# Designing a minibinder for a GntR-family regulator

The target was a GntR-family transcriptional regulator from Synergistales.

Target sequence: MDIIDLKIRDYKNAREAAFEKIKEAIIKGHFKPGEKLVEQTLAQEMGVSRTPVREAIRRLEAEGFVISIPRKGVVVSRADKEEIVQLYSIRAELEGLAARWAIENADEDDIQKLDEAISRMEETVASGDLDGVVQSNALFHDAIAQASKSRILCTLLKTLQDNIQRFRFQSLHLPGRPEAALAEHKEIIAAIKEKKAEEADRLLKEHLQNACAAALAHMK

Starting binder: MIEKIRKLLRSDSPQDRINGAALLLVYAYRNGVGEDVREVLKELDDSDDDNEAVQIAKEELKEILRRQ

Here is the predicted structure of the unmutated complex.
């Protein structure tokens, strides 16, 4: 059972806070695909006026988390299996490129951050902390993007990762997937450290294909 | 590949347009900015898509062309 606290307690940037809280609720499944979001209900639960909620919803729509249906209102977007496959394929292309550039551009601090992300994932996998596995998995992929030294790739990958984060959550809850993902991460970092650009690209693409298959297996 | 990218960028789906923009940039980084990419960039410049990923791709492609 997911317990989400939607209450906003710092009104300095209520629009940004409303956006982030609604997005998190969608990602974690508190708001389910197809569920209607009512501005007034959300504003009441968050303790803010309707205006920052309406603005947050417009941004969520622009980013694909919700859709407006005429006369029906705003609903949480549905993703079908083809959309999931497409998102993972595109992520694989971007991250493969990031890994190739990381080999050329990473410094020792970047490599240390990759090692730290793997160590955190080892810890969370061993303890059964599935929220921690999701977070450490995201840190590993973010560390590769950062190691590429491309602001453009980092920005694009973050946008795409936000849009598929709910599938990542479901994928890593599949039994056995956290352990397999960890092993795959270790192979990828080894290829990066050995400066094997084509191998790192291939391993990342295979890893993301495996992650996609796990996400699809969790969907019925 | 370039025709798949065009289809995504023309979609009514904001997610499809994000995906198309990302693929266009990867395609350009791997293959260079040739005539096929230039045609897509012109099409994007003629549109008023305010999607962040589309704008990022447009700006980066223009920067790559300026350096050529």
């Amino acid at each position: 059972m997911d317990i989400i606290d939607l209450k906003i307690r710092d009104y300095k940037n209520a629009r940004e806070a409303a956006f982030e809280k609604i997005k998190e609720a969608i990602i974690k499944g508190h708001f389910k695909p197809g569920e209607k979001l009512v501005e007034q209900t959300l504003a009441q639960e968050m303790g803010v006026s309707r205006t920052p909620v309406r603005e947050a919803i417009r941004r969520l729509e622009a980013e694909g988390f919700v859709i407006s249906i005429p006369r029906k209102g705003v609903v949480v977007s549905r993703a079908d299996k083809e959309e999931i496959v497409q998102l993972y394929s595109i992520r694989a292309e971007l991250e493969g490129l990031a890994a190739r550039w990381a080999i050329e551009n990473a410094d020792e601090d970047d490599i240390q951050k990759l090692d730290e992300a793997i160590s955190r994932m080892e810890e969370t996998v061993a303890s059964g902390d599935l929220d921690g596995v999701v977070q450490s998995n995201a840190l590993f992929h973010d560390a590769i993007a950062q190691a590429s030294k491309s602001r453009i790739l980092c920005t694009l990958l973050k946008t795409l990762q936000d849009n598929i984060q709910r599938f990542r959550f479901q994928s890593l809850h599949l039994p056995g997937r956290p352990e397999a993902a960890l092993a795959e991460h270790k192979e990828i970092i080894a290829a990066i450290k050995e400066k094997k650009a084509e191998e790192a690209d291939r391993l990342l693409k295979e890893h993301l294909q495996n992650a996609c298959a796990a996400a699809l297996a969790h969907m019925k | 590949m370039i025709e798949k990218i065009r289809k995504l960028l023309r979609s009514d789906s904001p997610q499809d347009r994000i995906n198309g923009a990302a693929l266009l940039l990867v395609y350009a980084y791997r293959n260079g900015v040739g005539e096929d990419v230039r045609e897509v960039l012109k099409e994007l410049d003629d549109s008023d898509d305010d999607n962040e990923a589309v704008q990022i791709a447009k700006e980066e492609l223009k920067e790559i062309l300026r350096r050529q």

All structures and binding effects described here came from computational prediction, not from laboratory tests.

## The faces of binder helices 2 and 4

In trial 1, P14Y+L23N+N51L was predicted to hurt binding severely, and the starting design remained the reference. The binder's Leu23, in helix 2, had rested against target Ile90, while its Pro14 and loop residue Asn51 only grazed the area around target Ala62. The variant could not be placed reliably on the target. Setting a polar amide against isoleucine may have been costly, but the mutations were not tested separately.

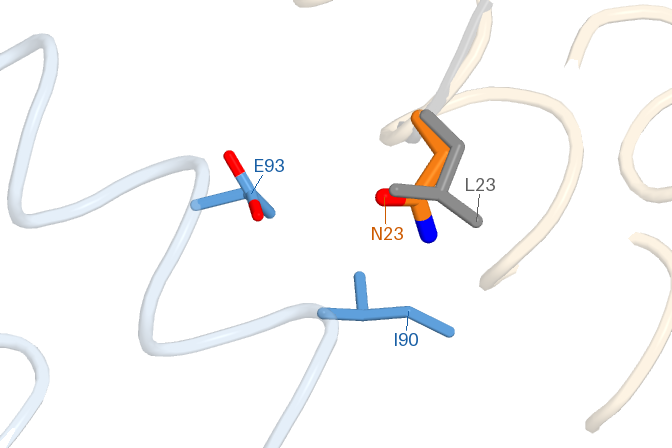
L23N beside target Ile90 and Glu93, with the variant laid onto the earlier pose, the old side chain gray, the new one orange and target residues blue. In every panel, a dashed line is a polar contact in that particular model; only those that persist from model to model count as bonds in the text.

In trial 2, predicted affinity increased following A53L+I56L, and this variant became the reference. In binder helix 4, Ala53 had hardly reached target Leu156, whereas the longer leucine lay against target Thr159. Binder position 56 kept its contact with target Ile152 but lost Thr155. Added nonpolar surface at position 53 was a plausible benefit, although either mutation could have contributed.

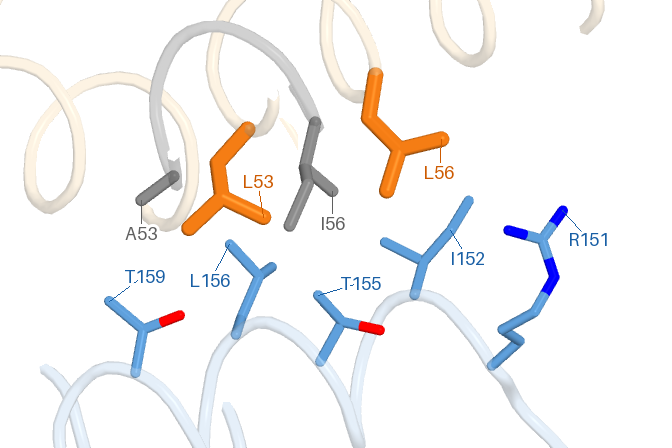
A53L+I56L with target Arg151, Ile152, Thr155, Leu156 and Thr159.

In trial 3, N19W looked like an upgrade in silico and was carried forward. The binder's Asn19, in helix 2, had touched target Ile90; tryptophan spread across the target's Leu87, Ile90, Thr159 and Leu160. Its broad ring probably shielded this largely hydrophobic patch from water as a small amide could not. Nearby, binder Pro14 and Gln15 gained contacts around target Ala62 and Glu63.

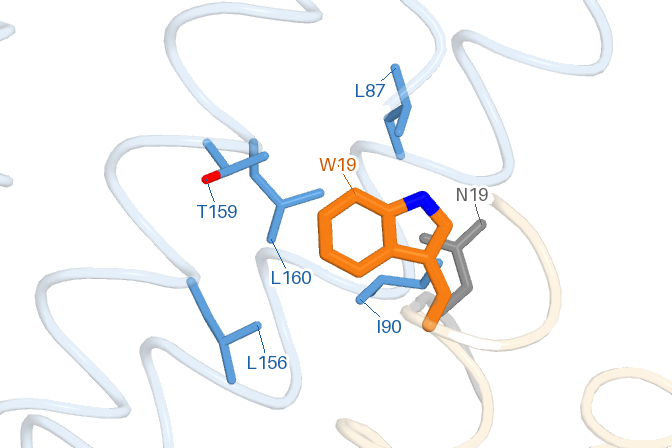
N19W with target Leu87, Ile90, Leu156, Thr159 and Leu160, the old binder laid onto the new pose.

## Around the target's Glu63 and Ile152

In trial 4, the Q15D+L25K+E60L variant ranked far below the reference for predicted binding and was discarded. The binder's Gln15, in helix 2, had lain against target Glu63 and Gly64, hydrogen bonding to target Glu83 and, backbone to backbone, to Ala62. Binder Leu25 and Glu60 had both touched target Ile152. No dependable pose emerged for the variant. An aspartate near glutamates could have been repelled, and a lysine is costly to bury against isoleucine, but neither explanation was isolated.

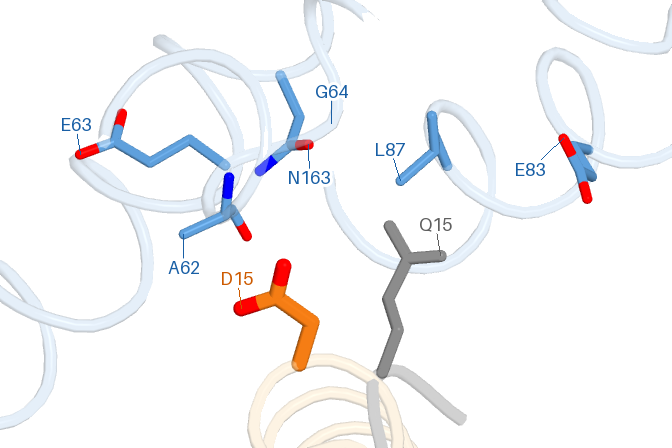
Q15D with target Ala62, Glu63, Gly64, Glu83, Leu87 and Asn163.

Trial 5 put A57I into the binder, giving what was modelled as a better binder and the new reference. Ala57, in binder helix 4, had only brushed target Ile152. Isoleucine fitted against both Ile152 and Leu156 of the target, suggesting that its branched hydrocarbon filled space that a methyl group had left open.

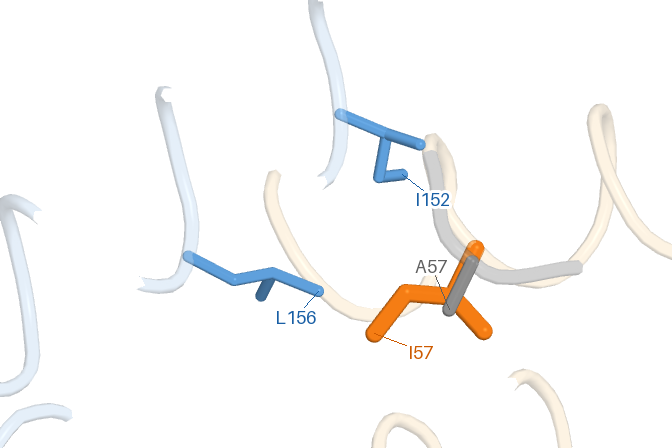
A57I with target Ile152 and Leu156.

In trial 6, with M1Q+L23A+L53I in place, predicted binding was much weaker, so the reference stood. The binder's N-terminal Met1 had touched target Glu93, and its Leu23 had covered target Ile90 and Glu93; neither replacement held a lasting contact. Binder Ile53 kept leucine's contact with target Glu63 but lost Thr159, and binder Ile57 came away from target Ile152. Packing thus thinned in several places, and no single mutation could be blamed.

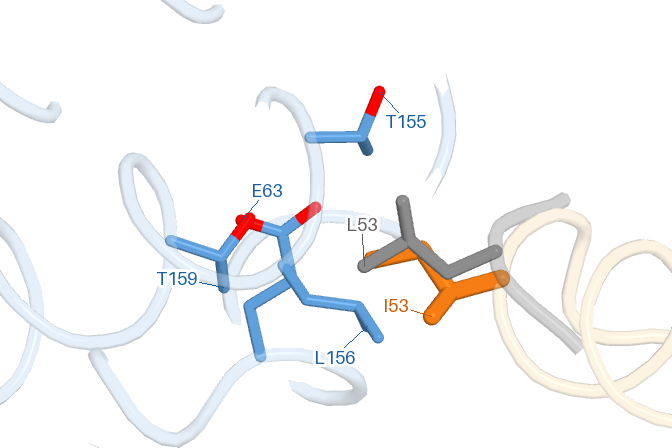
L53I with target Glu63, Thr155, Leu156 and Thr159.

In trial 7, Q15I+A22G+N31H was predicted to help binding, and all of these helix 2 mutations entered the reference. Binder Ile15 still lay against target Glu63 and Gly64, without glutamine's hydrogen bonds. Binder Gly22 only skimmed target Leu94 and Leu156, where alanine had packed against Leu156, and position 31 made no persistent contact before or after. Meanwhile, binder Leu53 left target Glu63 and gained Ile152, Thr155 and Leu156, while binder Leu25 loosened from Ile152. The helices may have settled more favorably, but the credit belonged to the combination.

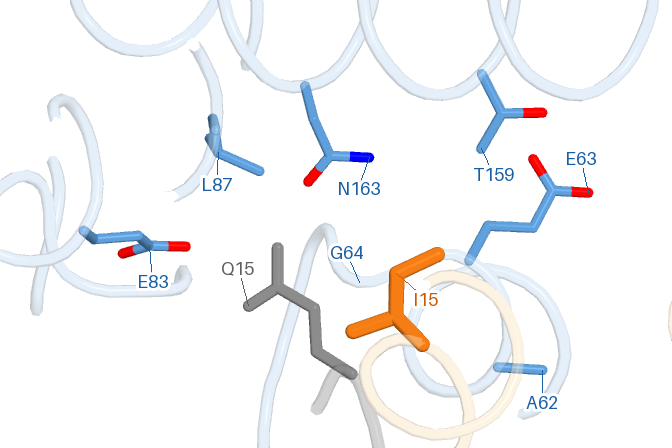
Q15I with target Ala62, Glu63, Gly64, Glu83, Leu87, Thr159 and Asn163.

In trial 8, computed affinity fell steeply following L23A+L25K+E60I, and the reference was kept. The binder's Leu23 had covered target Ile90 and Glu93, its Leu25 had lightly touched target Leu97, Trp101 and Ile152, and its Glu60 had met target Ile152. The variant's placement was too uncertain to assign new contacts. As in earlier trials, shortening Leu23 and charging position 25 accompanied a large loss, though again neither was tested alone.

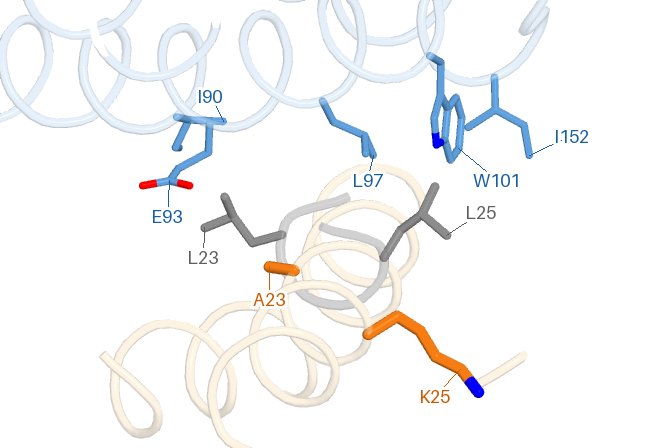
L23A and L25K with target Ile90, Glu93, Leu97, Trp101 and Ile152, the variant laid onto the earlier pose.

## The binder's loop and helix ends

In trial 9, D12N looked like a wash in silico and was not adopted. Neither aspartate nor asparagine at this binder loop position held a steady contact with the target, so removing the charge presumably left the interface undisturbed.

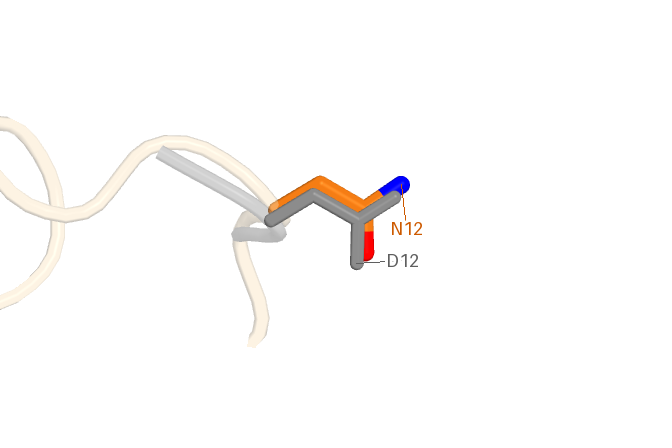
D12N, with no target residue close enough to be drawn.

In trial 10, the L65E variant ranked about level with the reference for predicted binding and was also set aside. Position 65, late in binder helix 4, stayed clear of the target with either side chain. That probably explained why even a switch from hydrophobic to charged was tolerated.

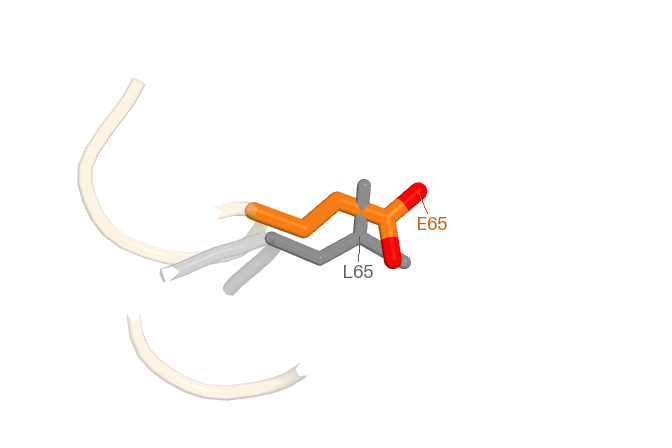
L65E, with no target residue near enough to be shown.

Trial 11 put I15T into the binder, giving what was modelled as a poorer binder, so Ile15 stayed. Isoleucine had rested on target Glu63 and Gly64. Threonine kept Gly64 and hydrogen bonded to the target backbone at Glu61, Ala62 and Gly64, but lost the packing on Glu63; binder Leu53 also left target Ile152. Hydrogen bonds at an interface must replace those made with water, and here they apparently did not make up for the lost packing.

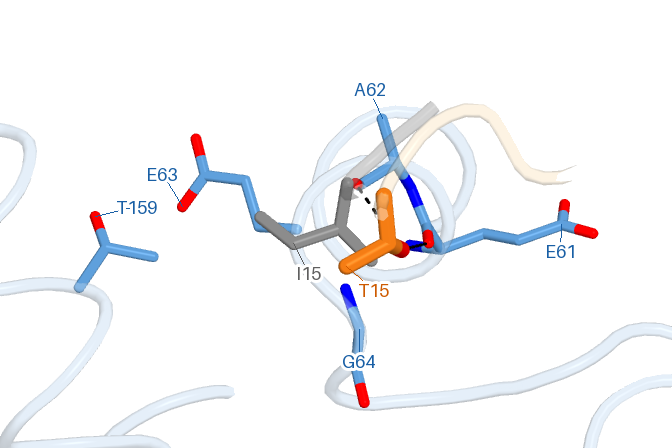
I15T with target Glu61, Ala62, Glu63, Gly64 and Thr159.

In trial 12, with E3P+Y29H in place, predicted binding was about the same, and the reference was unchanged. Position 3, in binder helix 1, had no regular target contact either way. In binder helix 2, Tyr29 had lain against the target's Leu97, Arg100 and Trp101 and hydrogen bonded to its Glu104. Histidine kept that packing and hydrogen bonded to target Trp101 instead, suggesting that another polar aromatic ring could serve.

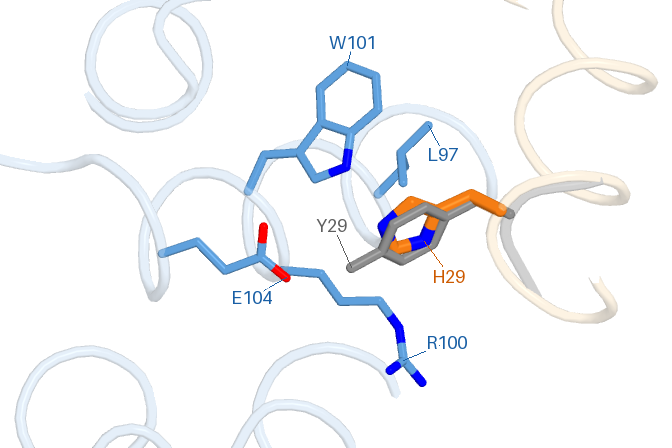
Y29H with target Leu97, Arg100, Trp101 and Glu104.

## Around the target's Ile90, Ile152 and Trp101

In trial 13, L23Q was predicted to hurt binding greatly and was rejected. Leucine had covered target Ile90 and Glu93, whereas glutamine scarcely reached Glu93. The pose shifted: binder Trp19 gained target Gln86, but binder Met1 and Ile15 lost their contacts. This lone mutation suggested that position 23 needed hydrophobic bulk, consistent with the losses in the asparagine and alanine variants.

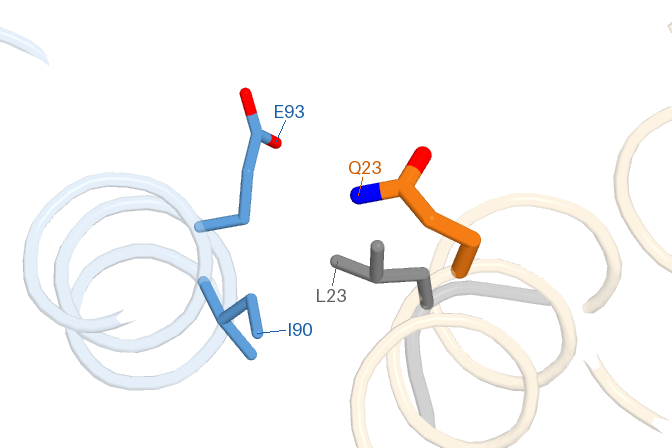
L23Q with target Ile90 and Glu93.

In trial 14, modelled affinity dropped sharply following I57L, so the reference kept isoleucine. Binder Ile57 had engaged target Ile152 and Leu156, but leucine only grazed Ile152. Binder Trp19 lost target Thr159, and binder Met1 and Leu23 lost target Glu93; new contacts by Trp19 and Leu25 evidently did not compensate. Because these side chains are isomers, shape was the likely cause: isoleucine branches nearer the backbone and seemed to fill space that both leucine and alanine missed.

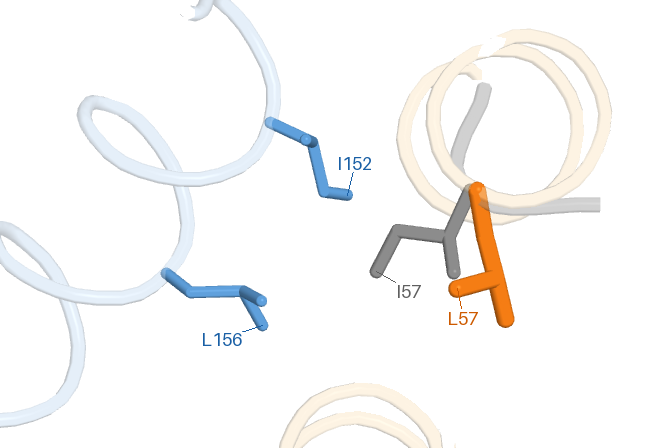
I57L with target Ile152 and Leu156.

In trial 15, L56F+E60S looked like a downgrade in silico and was not kept. Binder Leu56 had sat on target Ile152, whereas phenylalanine lay against target Arg151 and Thr155. Binder Ser60 still touched Ile152, as glutamate had. Binder Leu25 gained contacts, but Leu53 lost target Ile152 and Ile15 lost target Gly64. The larger ring may have disturbed the packing around Ile152, though the serine's share remained unknown.

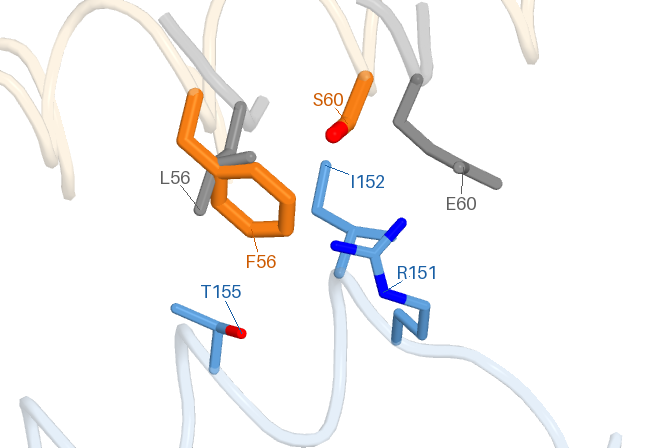
L56F+E60S with target Arg151, Ile152 and Thr155, the old binder laid onto the new pose.

In trial 16, the Y29L variant ranked far below the reference for predicted binding and was discarded. Leucine still touched target Leu97 and Trp101, but lost tyrosine's packing on target Arg100 and its hydrogen bond to Glu104. Since histidine had been tolerated, this binder position probably needed a flat ring, a hydrogen bond or both.

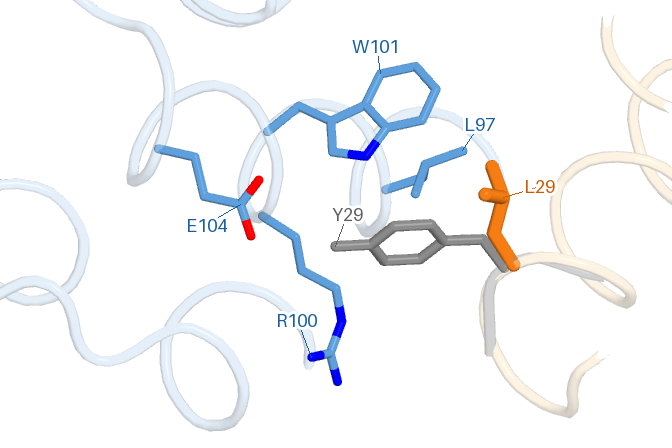
Y29L with target Leu97, Arg100, Trp101 and Glu104.

## What the target wanted from a binder

The best design came from trial 7 and carried Q15I+N19W+A22G+N31H+A53L+I56L+A57I. It was predicted to bind far better than the starting design, with a confidently modelled interface.

Final binder: MIEKIRKLLRSDSPIDRIWGAGLLLVYAYRHGVGEDVREVLKELDDSDDDNELVQLIKEELKEILRRQ

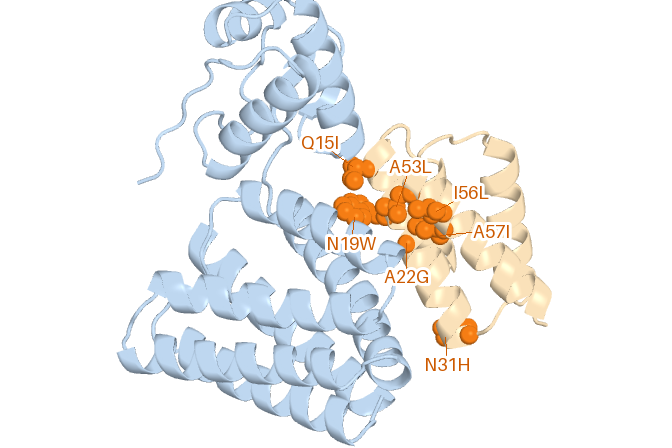
The whole final complex, with the target pale blue, the binder pale orange and side chains that differ from the start as orange spheres.

Along binder helix 2, the predictions favored tryptophan at 19 over the target's Leu87, Ile90 and Leu160, leucine at 23 against target Ile90, and a polar aromatic ring at 29 beside target Arg100 and Trp101. At 15, they preferred isoleucine's packing to threonine's hydrogen bonds. Binder Val26 rested on target Leu94 and Leu97, and binder Arg30 formed salt bridges with target Glu93 and Asp201 despite nearby positive charges, but neither position was varied.

Along binder helix 4, the predictions favored closely fitted aliphatic side chains around target Ile152 and Leu156: isoleucine at 57 and, on evidence from combined mutations, leucines at 53 and 56. Binder positions 3, 12 and 65 tolerated the substitutions tried.

The predictions argued most clearly against a polar side chain at binder position 23 and leucine at 29 or 57. Aspartate at 15, alanine at 23, lysine at 25, isoleucine at 53, phenylalanine at 56 and replacements of Glu60 were also suspect, but appeared only alongside other mutations.